Designing a minibinder against ECM15

The target is the UPF0045 protein ECM15 from Eremothecium gossypii.

Target sequence: MSKLHTLVDICMVPLGTSSPSVSDYVTKIEKRIRESHLKSTMHSFGTTIEGPWDEVMSLIGQLHEYSHELGYVRIHTEMRLGTRTDKQQTAQDKVDVVEKKLSDY

Starting binder sequence: QSEAEEAVEFIYDYYEENGGNYTEADIKFFYELIKGLDEDELAARFAEYDDPEIQRLYVAILRLKLQ

Structure prediction before any mutation:
């Protein structure tokens, strides 16, 4: 398990003819990424996704499984992925906020 | 030859003549060429090349529509 801070720029490309249409597929993939709660930013050549390594890689795997569930038998994915250790969002910041709210009750 | 087929052929020829390179400005131009055309026909014409790089180009154009 790795919490390594990860940034990936990803573009998933369905191959072959299948349903849904390519336009619907792109929409469904971007919707699924936005629903993931990981920070993401869509741009023309791909989508950046940022978070802990295990969560980012898990999302990518789920997107591939989802692509196959939609009917595409082949997915070509291009990624640029980097990591860094000098900037980390801690889970403690979120816990401290919750604990403060509970203590104020 | 349909308008969709003509548009896809133009996009493919541009892509090849530029060595497989394209910019965001190119994607915007390609989107203007295909918007309003039949999406099912566009998808079929791009898929006929059987080339992941050509499919990636089509996906990049469609991504502009979502922004």
């Amino acid at each position: 398990m790795s919490k390594l801070h990860t940034l990936v720029d990803i573009c998933m490309v369905p191959l072959g003819t299948s349903s849904p249409s390519v336009s619907d597929y792109v929409t469904k993939i971007e919707k699924r990424i936005r629903e993931s709660h990981l920070k993401s930013t869509m741009h023309s050549f791909g989508t950046t996704i940022e978070g802990p390594w295990d969560e980012v890689m898990s999302l990518i795997g789920q997107l591939h499984e989802y692509s196959h569930e939609l009917g595409y038998v082949r997915i070509h994915t291009e990624m640029r992925l980097g990591t860094r250790t000098d900037k980390q969002q801690t889970a403690q910041d979120k816990v401290d906020v919750v604990e403060k709210k509970l203590s104020d009750y | 030859q349909s308008e969709a087929e003509e548009a896809v052929e133009f996009i493919y020829d541009y892509y090849e003549e530029n060595g497989g390179n394209y910019t965001e400005a190119d994607i915007k131009f390609f989107y203007e060429l295909i918007k309003g055309l039949d999406e099912d026909e566009l998808a079929a014409r791009f898929a006929e090349y059987d080339d992941p790089e050509i499919q990636r180009l089509y996906v990049a154009i469609l991504r502009l529509k979502l922004q």

All structures and binding changes described here are computational predictions, not experimental observations.

The first variant makes the binder changes A47->M, I54->L and L64->F. A47 grazes the target's T17, L64 grazes its S44, and I54 has no lasting contact. Predicted binding is improved, and this becomes the parent sequence. M47 rests against target L15 and G16, so its longer reach may explain the gain, though the changes are not tested separately.

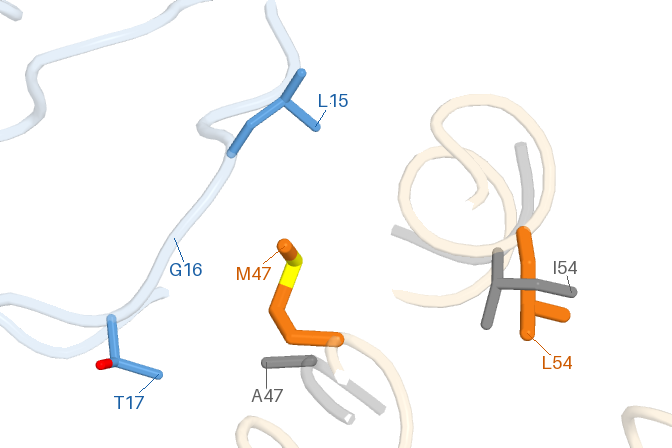
A47->M and I54->L with target L15, G16 and T17; old side chains are gray, new ones orange and target residues blue. Throughout, dashed lines are the polar contacts of just the one model drawn; the text counts only contacts that most of the models share.

Next come E53->R, A60->L and R63->Y. E53 hydrogen-bonds to target H76, and A60 brushes S44. R63 forms a salt bridge with target E30 and hydrogen bonds to T47 and the backbone of H43, S44 and G46. Predicted binding is weaker, so the parent stays. L60 meets target F45 and Y63 lies against V26, M42 and G46, but this packing probably cannot repay the lost polar bonds.

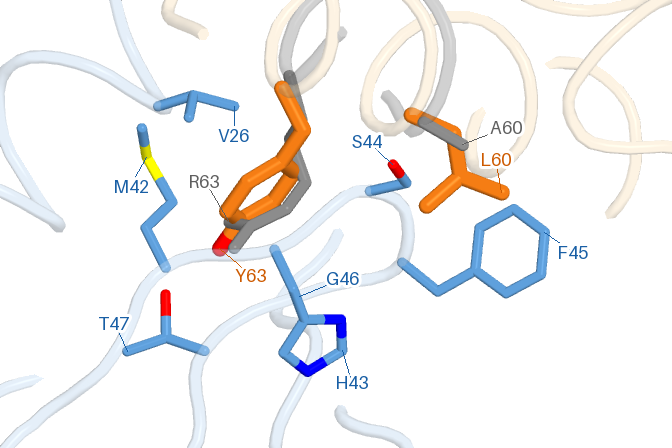
R63->Y and A60->L beside target V26 and M42 through T47.

R63->Y is then combined with Q55->M and A60->G. Q55 touches target V13 and L15 and hydrogen-bonds to the P14 backbone. The combination is computed to be unfavorable. M55 contacts target L15 and V22, but neither it nor Y63 keeps the old hydrogen bonds, and glycine may loosen the binder's helix.

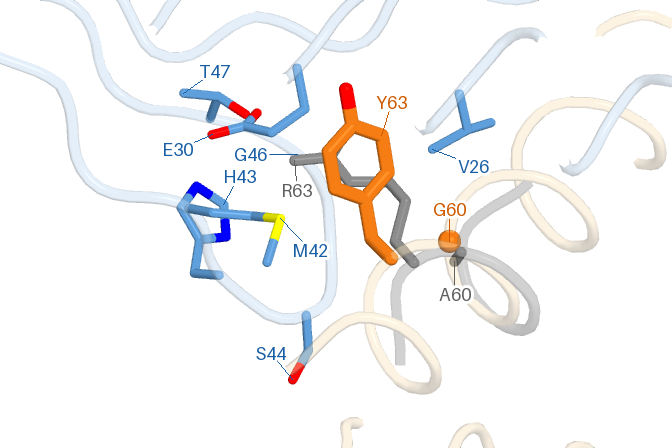
R63->Y and A60->G near target V26, E30, M42 and S44.

A43->D and P52->V alter an alanine that skims target V22 and a proline resting on L15 and H76. Predicted binding is stronger, and both are carried forward. V52 keeps the proline's partners, while D43 packs against target V22 and hydrogen-bonds to its backbone. That bond may contribute, since aspartate suits the exposed backbone amides at the start of a helix.

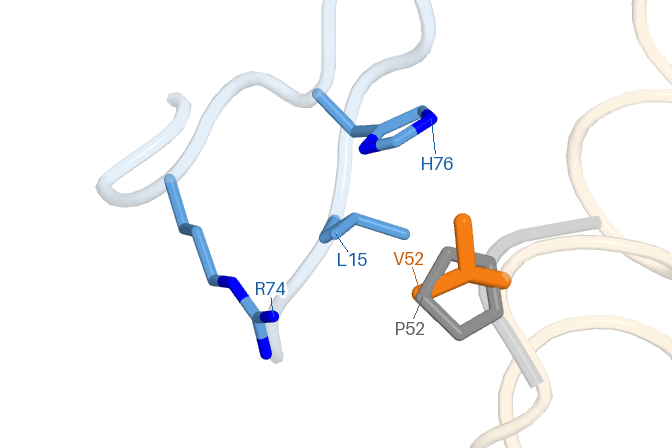
P52->V beside target L15, R74 and H76.

The next variant carries V52->T, R63->L and L66->Y. V52 touches target L15 and H76, R63 holds its polar network, and L66 lies on target V26, T27 and M42. Predicted binding is sharply reduced. T52 loses target L15, L63 offers only packing, and Y66 trades its contacts for a hydrogen bond to target S23. Giving up hydrophobic contact at both ends of the binder's last helix may be the main cost.

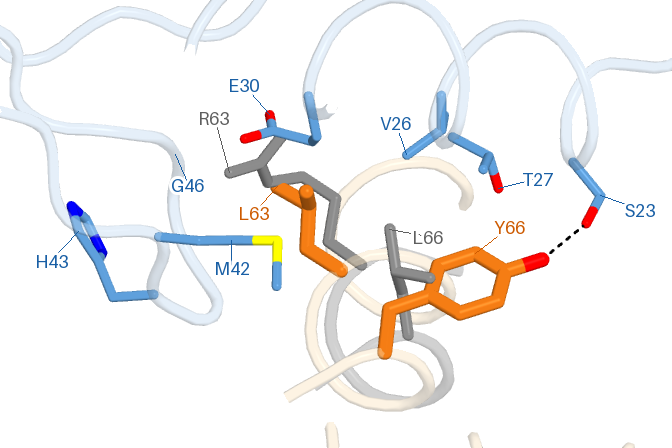
R63->L and L66->Y among target S23, V26, T27, E30 and M42.

V52->P, E53->Q and A60->S follow. V52 sits on target L15 and H76, E53 is close to the like-charged E78, and A60 skims S44 and F45. This set is computed to be favorable and becomes the parent sequence. Q53 hydrogen-bonds to target E78, plausibly turning repulsion into attraction. The binder's R56 also regains contacts with target C11 and the F45 backbone.

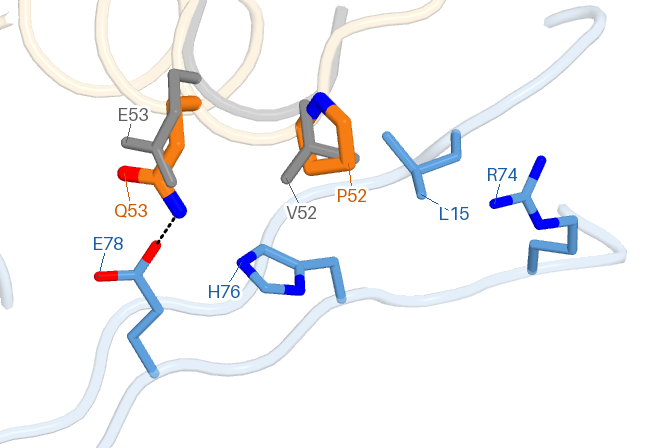
V52->P and E53->Q with target L15, R74, H76 and E78.

Another variant combines Y49->K, L62->F and R63->L. Y49 has no stable partner, L62 touches target V22 and S23, and R63 bonds to target T47 and the nearby backbone. Predicted binding is improved, and all three changes are kept. F62 extends to target V26, while L63 fits against V26, E30, M42, S44 and G46, suggesting a shared hydrophobic patch. Since L63 also appears in a variant predicted to be much weaker, its accompanying changes evidently matter.

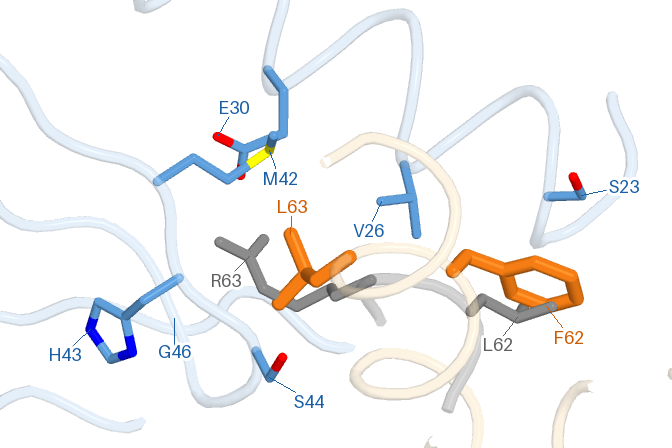
R63->L and L62->F facing target S23, V26, E30 and M42.

F62->L and L66->I change two residues that share target V26, with L66 also covering T27, E30 and M42. Predicted binding is much weaker. L62 keeps the same partners with a smaller surface, while I66 loses target V26 and T27. Isoleucine branches closer to the backbone and probably fits this spot less well.

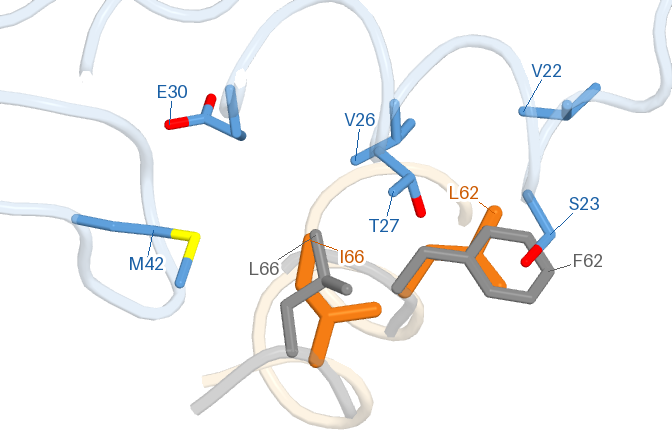
L66->I and F62->L against target V22, S23, V26, T27, E30 and M42.

D43->L, F64->E and Q67->L come next. D43 bonds to the target's V22 backbone, F64 grazes its S44, and Q67 touches its H43 and bonds to S44. The result is computed to be highly unfavorable. The binder can no longer be placed reliably, so no new contacts can explain the drop, though removing two hydrogen-bonding side chains may contribute.

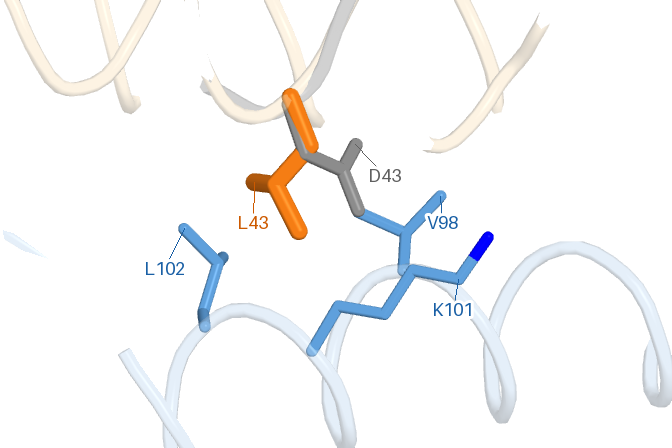
D43->L near target V98, K101 and L102, with the parent binder overlaid on the variant's pose.

With D43->A, F62->L and L63->R, three residues that together cover target V22, V26 and M42 revert to their starting identities. Predicted binding is greatly reduced. R63 recovers the salt bridge to target E30 and much of its network, but A43 cannot bond to the V22 backbone and L62 is smaller. The arginine apparently does not make up for what is removed.

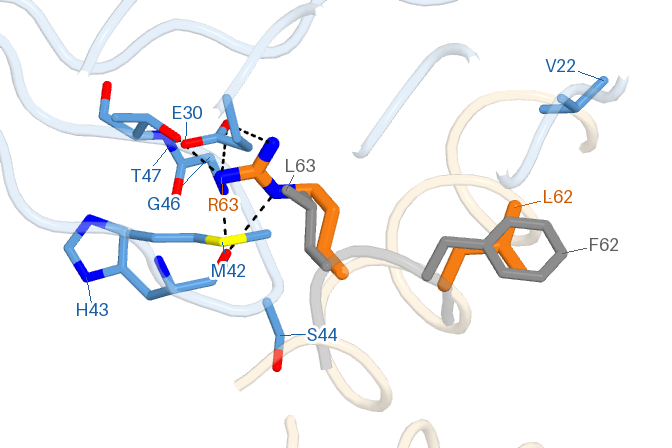
L63->R and F62->L near target V22, E30, M42 and T47.

The following variant introduces P52->W, S60->H and F64->L. In the parent, P52 touches target L15 and H76, S60 bonds to the S44 backbone, and F64 only brushes S44. Predicted binding is reduced. W52 reaches target E78 as the binder's Q53 loses its bond there, and H60 swaps the backbone bond for contact with target F45. The added bulk seems to displace useful polar contacts.

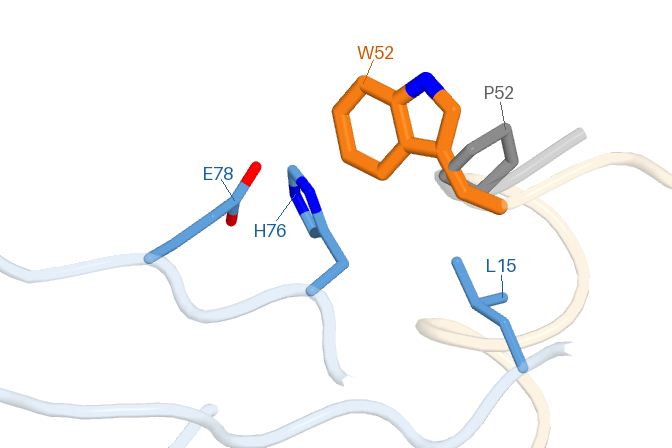
P52->W beside target L15, H76 and E78.

E48->A, Q53->D and F62->Q are made together. E48 has no lasting partner, Q53 bonds to target E78, and F62 covers target V22, S23 and V26. Predicted binding is far weaker. D53 puts a negative charge beside target E78, and Q62, despite bonding to target S23, sets a polar group against two valines. Repulsion and poorer packing probably both contribute.

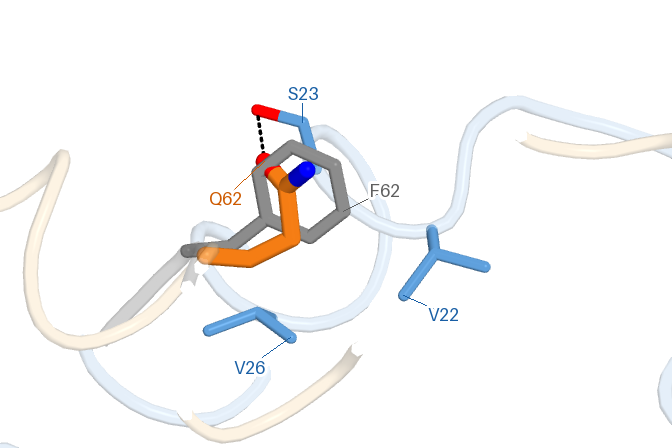
F62->Q against target V22, S23 and V26.

E24->L, P52->Q and Y58->H replace a hydrogen-bond partner of target S44, the proline on L15 and H76, and a tyrosine on V22. Here predicted binding is weaker. Q52 and H58 keep their neighbors, but L24 only skims target S44 and F45. The lost bond, or more polar side chains on hydrophobic surface, could be responsible.

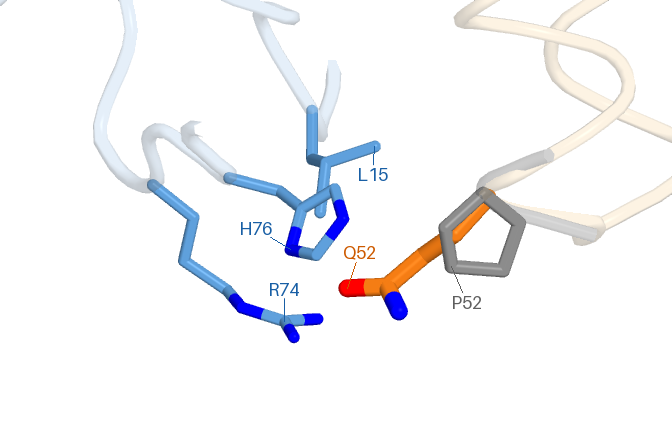
P52->Q with target L15, R74 and H76.

Next are M47->N, F62->H and K65->L. M47 covers target L15 and G16, F62 covers V22, S23 and V26, and K65 hardly reaches S23. These changes are computed to be unfavorable. N47 bonds to the target's G16 backbone but leaves L15, and H62 sets a more polar ring against the two valines. Both likely weaken hydrophobic packing.

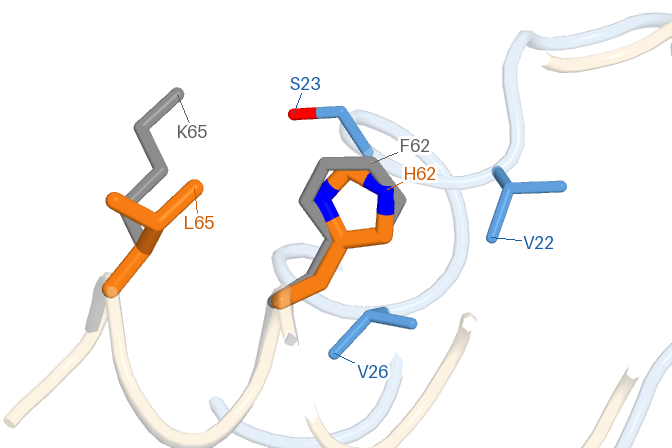
F62->H and K65->L near target V22, S23 and V26.

P52->V, Q53->D and L63->F alter the proline on target L15 and H76, the glutamine bonded to E78, and the leucine among V26, E30 and M42. Predicted binding is greatly reduced. V52 loses target L15, D53 again sits near the like-charged E78, and F63 loses target E30. Valine at 52 is part of an earlier gain, so repulsion or an oversized ring seems the likelier cause.

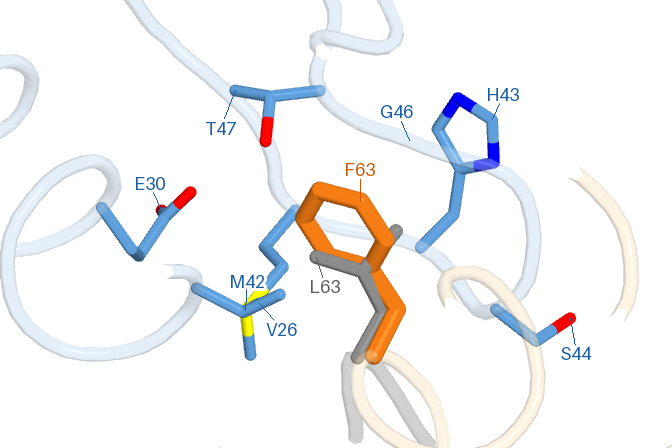
L63->F among target V26, E30, M42, S44 and G46.

The best design overall is the variant that adds Y49->K, L62->F and R63->L, inheriting A43->D, A47->M, E53->Q, I54->L, A60->S and L64->F. Its predicted binding is far stronger than the starting binder's, and its interface is modelled with confidence.

Final binder sequence: QSEAEEAVEFIYDYYEENGGNYTEADIKFFYELIKGLDEDELDARFMEKDDPQLQRLYVSIFLFKLQ

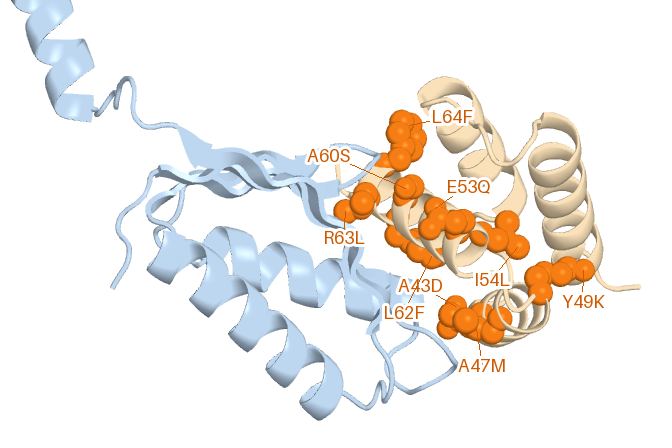
The final complex, with the target pale blue, the binder pale orange and side chains that differ from the start as orange spheres.

The predictions favor a binder whose last helix lays hydrophobic side chains across target V22, V26 and M42, with phenylalanine at 62 and leucines at 63 and 66, supported by Y58 and V59. They also favor nonpolar cover for target L15, here from M47 and the compact P52. Polar contacts surround this packing: binder D43 bonds to the target's V22 backbone, Q53 and R56 engage its E78, and E24, S60 and Q67 bond to its S44. Because the changes come in groups, individual preferences remain inferences. The patterns to avoid appear to be a negative charge at 53, smaller or polar residues at 62, aromatic rings at 63, isoleucine or tyrosine at 66, and bulk at 52 and 60.